The target is the putative toxin RelG from Desulfobacteraceae.

Target sequence: MYRVSFTPVAAEMFHSLHPDIRKEIKAATKELYNNPWLGKHLEDCLASFYSLRVKRYRIIYKVDNEKRIVVVCAIGHRRDVYDVASELL

Starting nanobody, numbered sequentially along the chain: QVQLVESGGGLVQAGGSLKVSCAASGRTFSIEIMAWFRQAPGKEREFVSGINRGGSTQYADSVKGRFTISRDNTKNTVSLQMDSLKPEDTAVYYCAATFLIIEQFSDEDFFDYWGQGTQVTVSS

This is the structural model for those sequences.
Amino acid sequence: MYRVSFTPVAAEMFHSLHPDIRKEIKAATKELYNNPWLGKHLEDCLASFYSLRVKRYRIIYKVDNEKRIVVVCAIGHRRDVYDVASELL
Amino acid sequence: QVQLVESGGGLVQAGGSLKVSCAASGRTFSIEIMAWFRQAPGKEREFVSGINRGGSTQYADSVKGRFTISRDNTKNTVSLQMDSLKPEDTAVYYCAATFLIIEQFSDEDFFDYWGQGTQVTVSS
């Protein structure tokens, strides 16, 4: 099993979400504990990231296989997913 | 899949001491942080103290120097030693746990598992 971590930036983004979507995001992070590869592996300059779908939102995360940790880096609306991920580079 | 049970609450005079404990059962290997929160009548629940898997601790400013959080590795128990108690420490004390690694242990929204609470009353 992998451990799941939130960066401070991701925690701030989590708090800005409506309470209903916050519950769904937290449920989705529990699934990453069991399977860190559930998200779509992003391409090109964003290849270090995965994107997990939660309704209209995306969880942007990295997988550290050596430490067996999933690092949630950002949470964003699907319209903004590439901008959010690009700002993390 | 984690159950938390608090114990040790009670009535104590101001300036006294009390120890509350929290026993975890179930999938305890998944717990990253155990923490104590408290809620006084008419107030919002507030962070008191937390301890992560590595033994690092955090305390609310209002309890620093008076409260000590610790854990017993053999019993999956986290304890809060409360010294120099004040009437404003009167509250229901809740044990909480999360499987997430977070930098601020005070971030209540990330805690999925909660006990039923234990009453601590400090008389003047």
């Amino acid at each position: 099993m992998y451990r799941v971590s939130f960066t401070p930036v991701a925690a701030e983004m989590f708090h800005s979400l409506h309470p209903d979507i916050r519950k769904e995001i937290k449920a989705a992070t529990k699934e990453l504990y069991n399977n860190p590869w559930l998200g779509k592996h992003l391409e090109d300059c964003l290849a270090s990231f995965y994107s997990l779908r939660v309704k209209r939102y995306r969880i942007i995360y990295k997988v550290d296989n050596e430490k067996r940790i999933v690092v949630v880096c950002a949470i964003g609306h699907r319209r903004d997913v590439y901008d959010v991920a690009s700002e993390l580079l | 899949q984690v159950q938390l049970v608090e114990s040790g609450g009670g009535l104590v005079q101001a300036g006294g001491s009390l120890k509350v404990s929290c026993a975890a059962s179930g999938r305890t290997f998944s717990i990253e942080i155990m923490a104590w929160f408290r809620q006084a009548p008419g107030k919002e629940r507030e962070f008191v103290s937390g301890i992560n898997r590595g033994g690092s601790t955090q305390y609310a400013d209002s309890v620093k120097g008076r409260f000590t959080i610790s854990r017993d590795n053999t019993k999956n128990t986290v304890s809060l030693q409360m010294d120099s108690l004040k009437p404003e420490d009167t509250a229901v004390y809740y044990c909480a746990a999360t499987f997430l690694i977070i930098e601020q242990f005070s971030d209540e929204d990330f805690f999925d598992y909660w006990g039923q609470g234990t009453q601590v009353t400090v008389s003047s």

Every structure and binding outcome described here came from computation, and nothing was measured.

The binder bearing F29L was predicted to fall far short of the starting design, the initial baseline. In CDR1, F29 had only grazed the target's M1 and Y33, yet with leucine there the binder could not be placed reliably. Such faint contacts did not explain so large a loss.

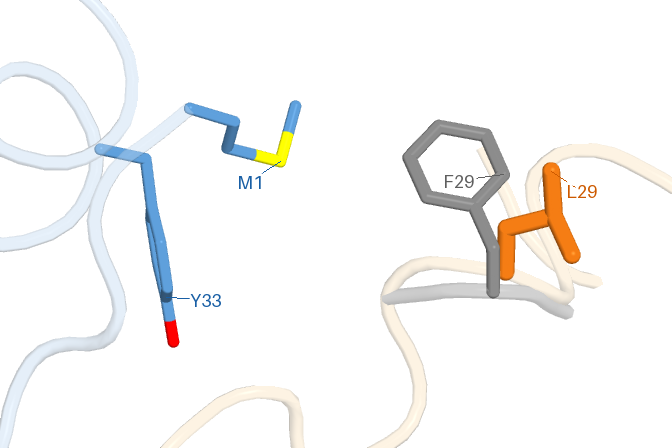
F29L near target M1 and Y33, with the old side chain in gray, the new one in orange and target residues in blue. Each close-up shows one of several predicted models, with close polar atoms joined by dashes; a bond that most other predictions lack is treated as absent in the text.

There was reason to expect that F99E+I102L, both in CDR3, made binding stronger. F99 had rested against the target's K30, whereas E99 only brushed its V4 and Y33. L102 settled against target F6, which isoleucine had scarcely reached, and binder I101 picked up target I69, although binder D107, D109 and D112 lost some packing. A better hydrophobic fit may have contributed, but the two mutations were not separated. This variant became the baseline.

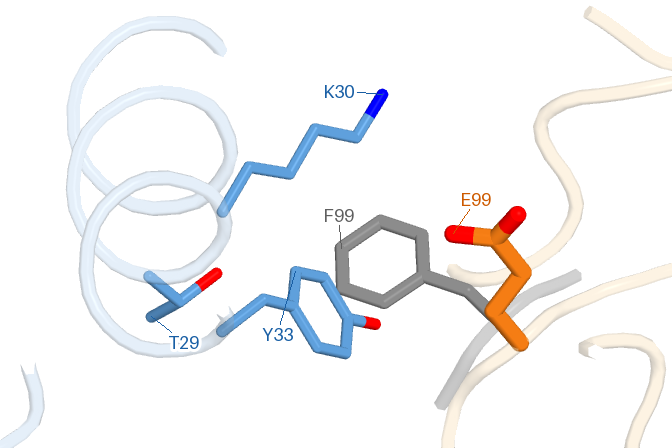
F99E with target T29, K30 and Y33.

Comparing F29Q+S30A+E103Y+F110V with the baseline gave the baseline a large predicted advantage, and the variant had no dependable binding mode. Binder F29 and S30 had made no lasting contacts, but in CDR3, E103 had lain against target P8, and F110 against target F6, A11 and F14. Valine may have been too small for that hydrophobic patch, though any of the four mutations could have contributed.

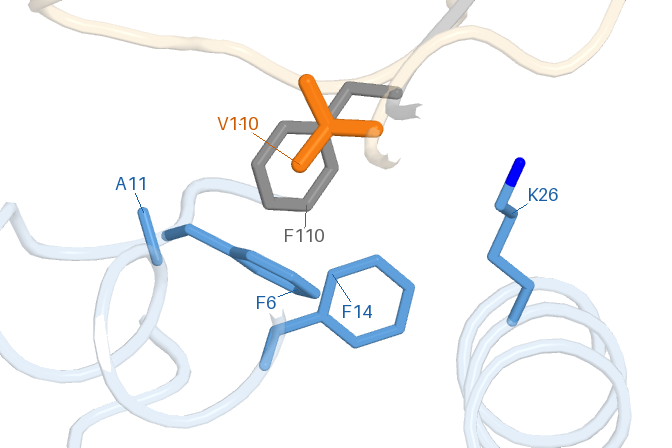
F110V with target F6, A11, F14 and K26.

Introduced into the binder, F29L+L100P+I101K+D112E severely compromised predicted affinity and left the complex unresolved. Binder L100 had contacted target V4 and F6, while I101 touched R3, S5 and I69 and paired its backbone with V4 and F6, like an added β-strand. Binder D112 had formed salt bridges with target K26 and K30. Proline suits strands poorly and lysine would bring a positive charge near target R3, but F29L had also been harmful alone.

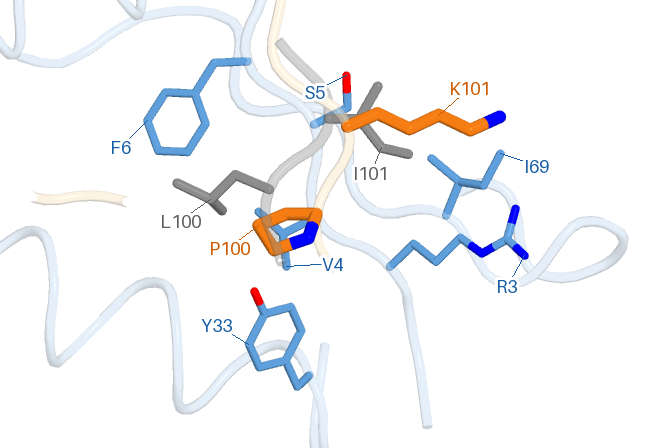
L100P and I101K with target R3, V4, S5, F6, Y33 and I69.

For E32W+E99F, the prediction was greatly impaired binding. In CDR1, W32 lay against target R3 in place of the salt bridge E32 had made. The restored F99 contacted target V4, T29, K30 and Y33, and binder S30 also reached Y33. The extra packing apparently could not make up for losing two acidic side chains facing a basic surface.

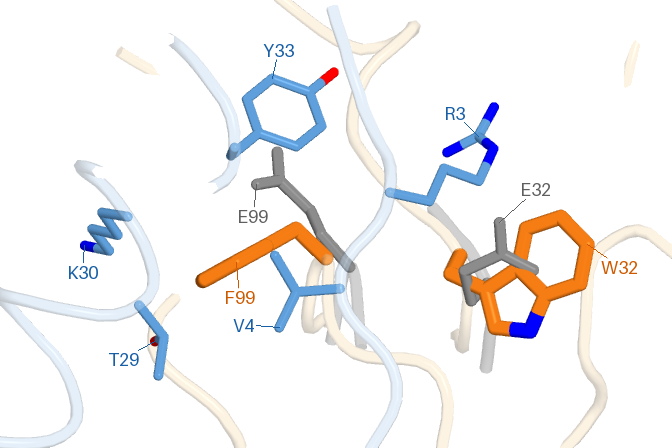
E32W and E99F with target R3, V4, T29, K30 and Y33.

When placed in the baseline, E32F+D112L shifted predicted binding sharply for the worse, with no trustworthy pose remaining. The pair removed the carboxylates that engaged target R3 on one side and target K26 and K30 on the other. Hydrophobic side chains cannot replace those salt bridges, which probably accounted for the loss.

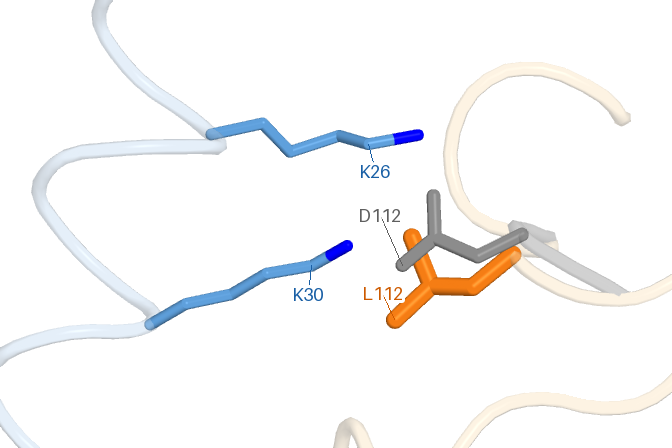
D112L, overlaid on the earlier design's pose, with target K26 and K30.

The variant carrying I31S+F111I underperformed the baseline in the prediction. Binder position 31 made no persistent contact either way, and I111 gained a backbone hydrogen bond to target K26, which F111 had only skimmed. The contacts offered no explanation, though the original residues may have supported the loops themselves.

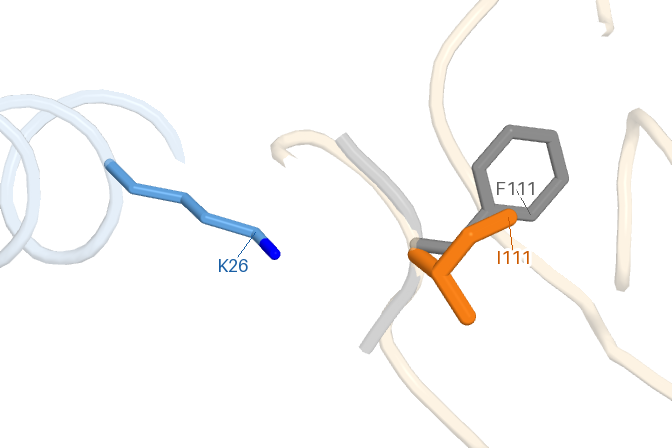
F111I with target K26.

S30E+I101F was expected to make binding much weaker, and the binder's position became uncertain. Binder S30 had no stable partner, whereas I101 sat at the center of the backbone pairing, among target R3, S5 and I69. An aromatic ring might have crowded that site, although the new glutamate could not be excluded as a cause.

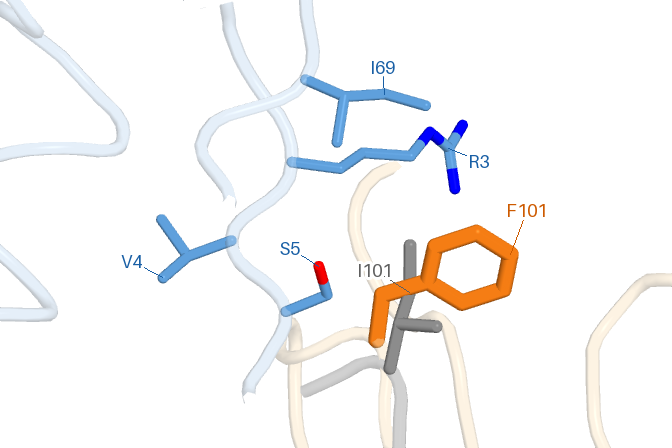
I101F with target R3, V4, S5 and I69.

Between D112N and the baseline, computed binding favored the baseline by a wide margin. Asparagine kept a hydrogen bond to target K26, but both salt bridges, to K26 and K30, disappeared, and binder I101 lost touch with target I69. Since the two side chains are nearly the same shape, this single mutation argued that the charge mattered.

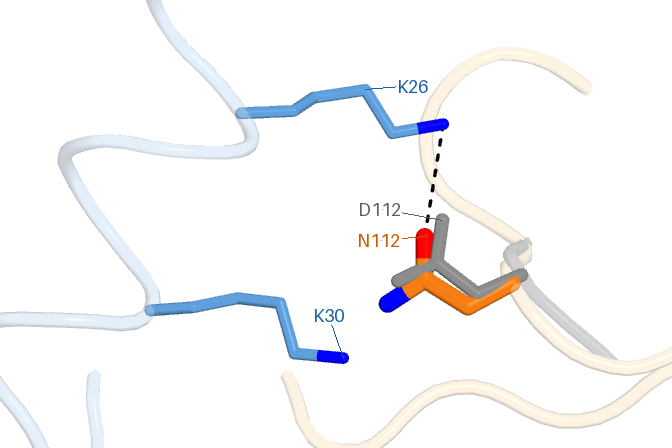
D112N with target K26 and K30.

With F29D, predicted affinity was essentially conserved, and the baseline was kept. Neither side chain held a lasting contact with the target. The binder therefore did not seem to need an aromatic residue here, which left the earlier F29L result, obtained in the starting design, unexplained.

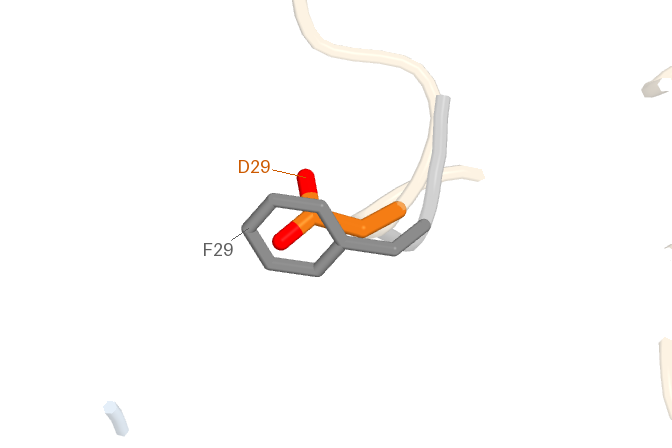
F29D, with no target residue close enough to be drawn.

Modelling I101V gave strongly impaired binding. Valine still touched target R3, S5 and I69, but of the backbone hydrogen bonds to V4 and F6, only the pairing with V4 survived. Binder D112 gained packing against target K26, and binder R53 no longer sat near the like charge of target R3, yet neither compensated. Isoleucine's extra carbon may have helped seat the strand.

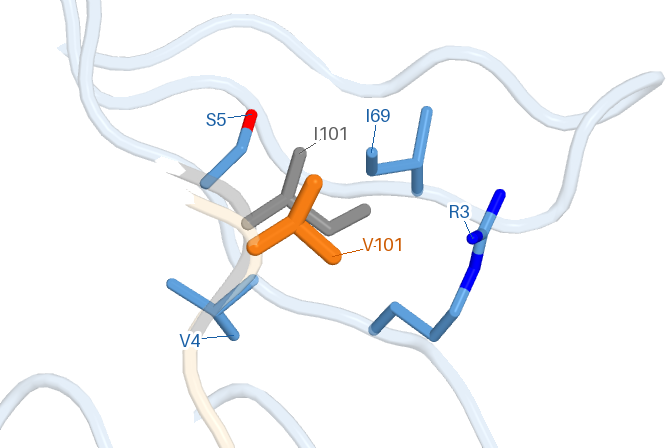
I101V with target R3, V4, S5 and I69.

Placing R27N+E99G+L102K+E103K in the baseline moved predicted binding steeply downward and left no credible complex. Binder R27 and E99 had made only glancing contacts, while L102 had rested on target F6 and E103 on target P8. Putting lysines at those nonpolar sites and removing two acids plausibly suited this basic face poorly, and glycine may have loosened CDR3.

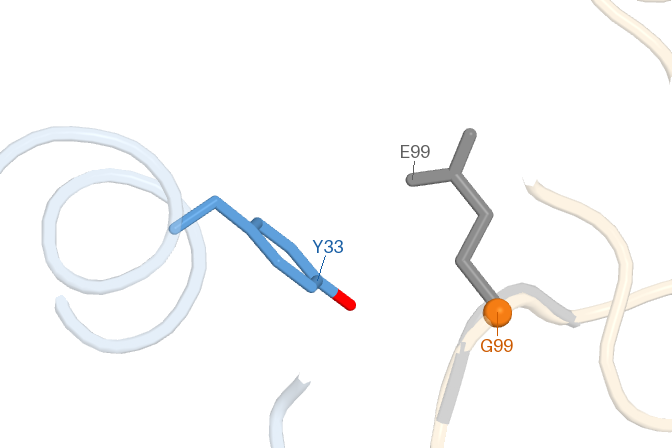
E99G, overlaid on the earlier design's pose, with target Y33.

The binder with I31L+E32L was computed to perform far below the baseline. L31 gained a backbone hydrogen bond to target R3, but L32 lost the salt bridge to that arginine and found no other partner. All three variants replacing E32 had now fared badly, suggesting that its charge was important, though it was never mutated alone.

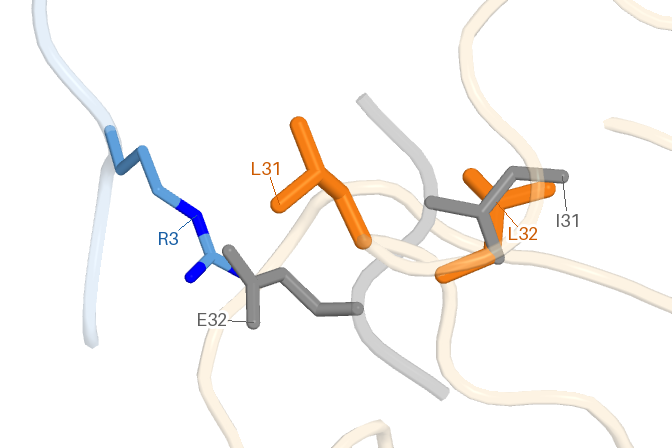
I31L and E32L with target R3.

Much weaker binding was expected from L100S+F111R, for which no convincing pose emerged. Serine could hardly cover target V4 and F6 as L100 had done. Arginine put a positive charge where binder F111 had grazed target K26, so lost packing and repulsion were both plausible causes.

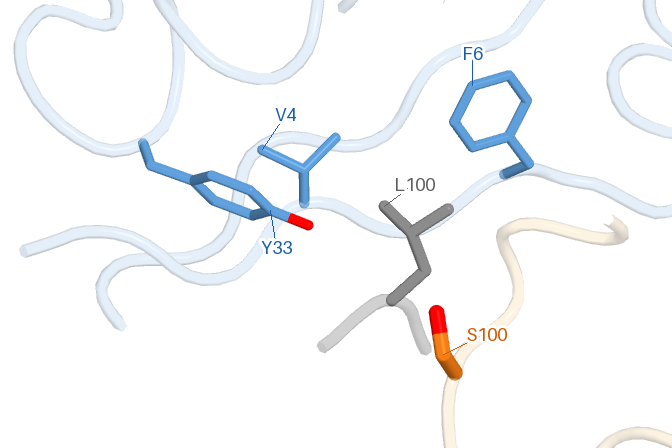
L100S with target V4, F6 and Y33.

Set against F110E, the baseline held a large advantage in predicted binding. Of the target's F6, A11 and F14, glutamate retained only F14, while binder D107 regained packing against target H15. A carboxylate was probably costly in this hydrophobic patch, despite the basic residues nearby.

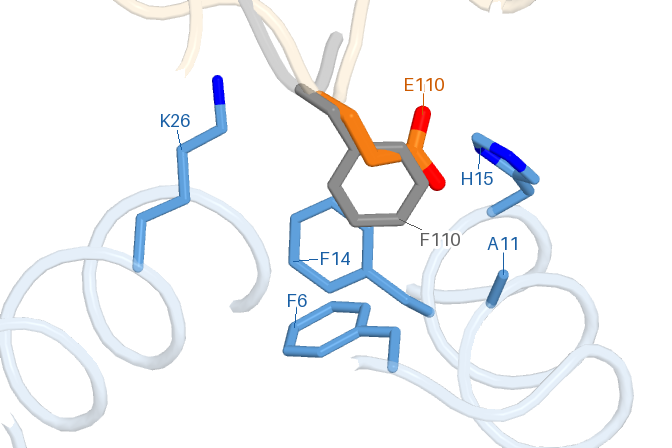
F110E with target F6, A11, F14, H15 and K26.

Introducing N52S+Q104Y+D109L+F110L improved the predicted affinity. Position 52 in CDR2 stayed clear of the target, while Y104 reached target P8, which glutamine had not held. L109 traded a salt bridge with target R22 for packing against H15 and R22, keeping its backbone hydrogen bond to K26. L110 preserved the contacts with target F6, A11 and F14. Broader nonpolar coverage of the helices was a likely reason, although no one mutation could be credited. All four entered the baseline.

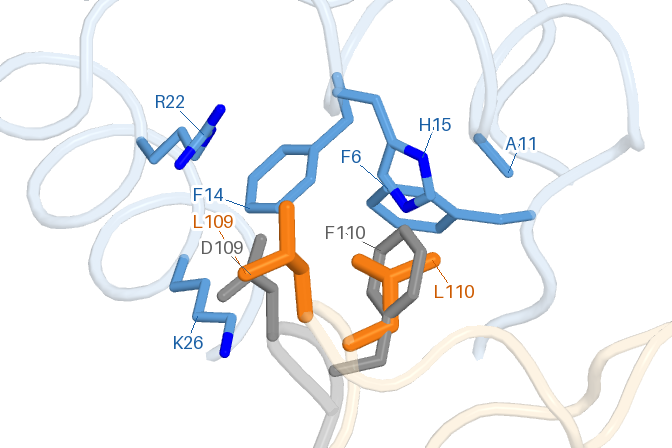
D109L and F110L with target F6, A11, F14, H15, R22 and K26.

The prediction for L100R was severely impaired binding, without a well-defined pose. Leucine had nestled against target V4 and F6, and arginine brought a long, charged side chain to that hydrophobic spot, close to target K26. This single mutation supported the inference from the proline and serine variants that the site needed a nonpolar residue compatible with a strand.

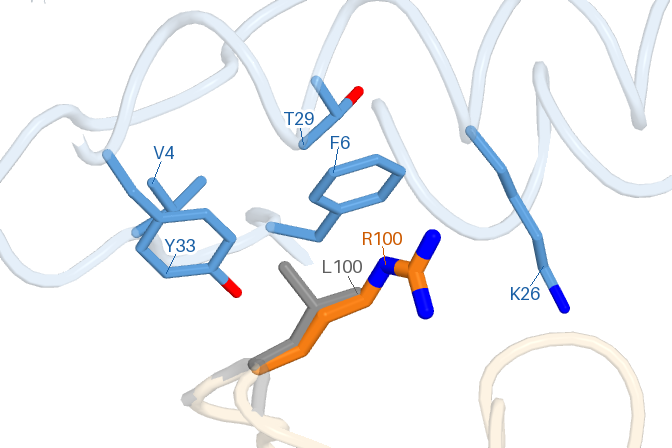
L100R, overlaid on the earlier design's pose, with target V4, F6, K26, T29 and Y33.

Added to the baseline, Q58E shifted computed binding favorably and was carried forward. This CDR2 position made no sustained contact before or after. Elsewhere, binder L102 recovered its packing against target F6, and L110 lost target A11. Those changes did not clearly explain the gain, though long-range attraction to the basic surface was possible.

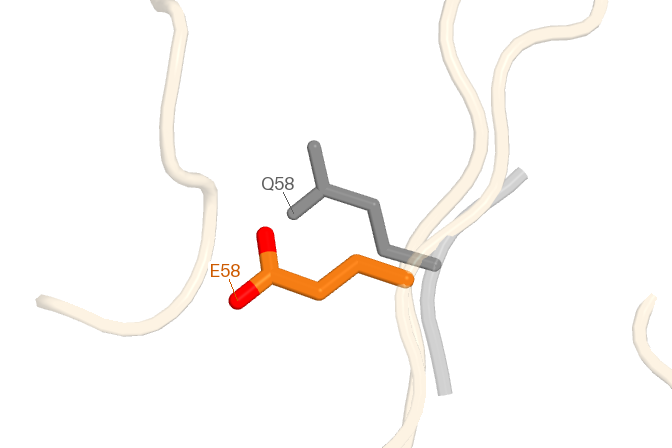
Q58E, with no target residue close enough to be drawn.

The variant bearing E99D+L102F+L110D+Y113L was predicted to trail the baseline badly. D99 kept the contacts E99 had by then formed with target Y33, adding a further hydrogen bond there and a salt bridge to target K30. F102 reached target A11 as well as F6, and binder L100 gained target K26 and K30. However, D110 abandoned target F6 and F14 for H15, binder Y104 lost target P8, and L113 lost the tyrosine's faint contact with K30. As with F110E, an acid at 110 may have outweighed any gains.

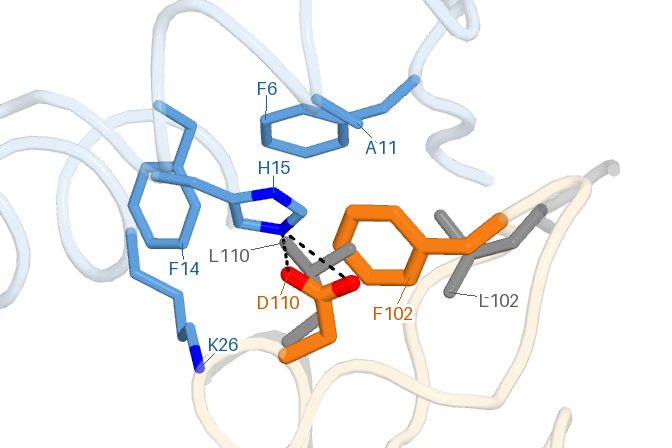
L102F and L110D with target F6, A11, F14, H15 and K26.

The best design overall carried N52S+Q58E+F99E+I102L+Q104Y+D109L+F110L. It had a confidently modelled interface and was predicted to bind far better than the start.

Final sequence: QVQLVESGGGLVQAGGSLKVSCAASGRTFSIEIMAWFRQAPGKEREFVSGISRGGSTEYADSVKGRFTISRDNTKNTVSLQMDSLKPEDTAVYYCAATELILEYFSDELLFDYWGQGTQVTVSS

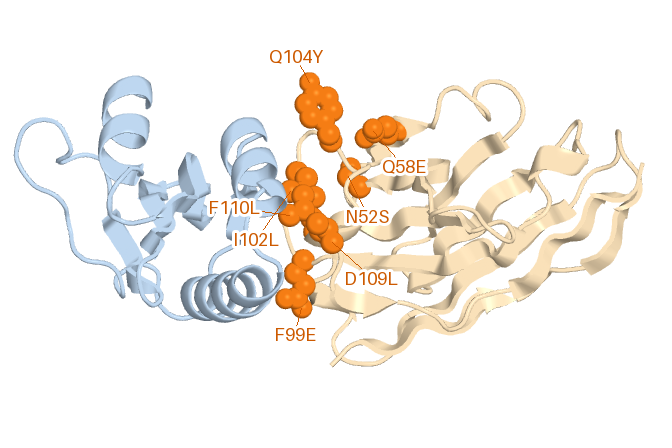
The final complex, with the target in pale blue, the binder in pale orange and side chains that differ from the start as orange spheres.

For this target, the predictions favored a CDR3 that paired its backbone with target V4 and F6, with isoleucine at binder position 101 and leucine at 100. They favored hydrophobic side chains at binder 102 and 110, covering target F6 and F14, with either leucine or phenylalanine serving at 110. Binder Y104 against target P8 and L109 against H15 and R22 extended that surface, though they were only tested as part of a group.

Around this core, the predictions favored acids: binder D112 for target K26 and K30, probably E32 for R3, and, less directly, E99 beside Y33 and E58 away from the interface. They argued against neutralizing binder 112 or 32, resizing I101, or putting a charge at 100 or 110, and extra contacts elsewhere did not rescue variants that did so.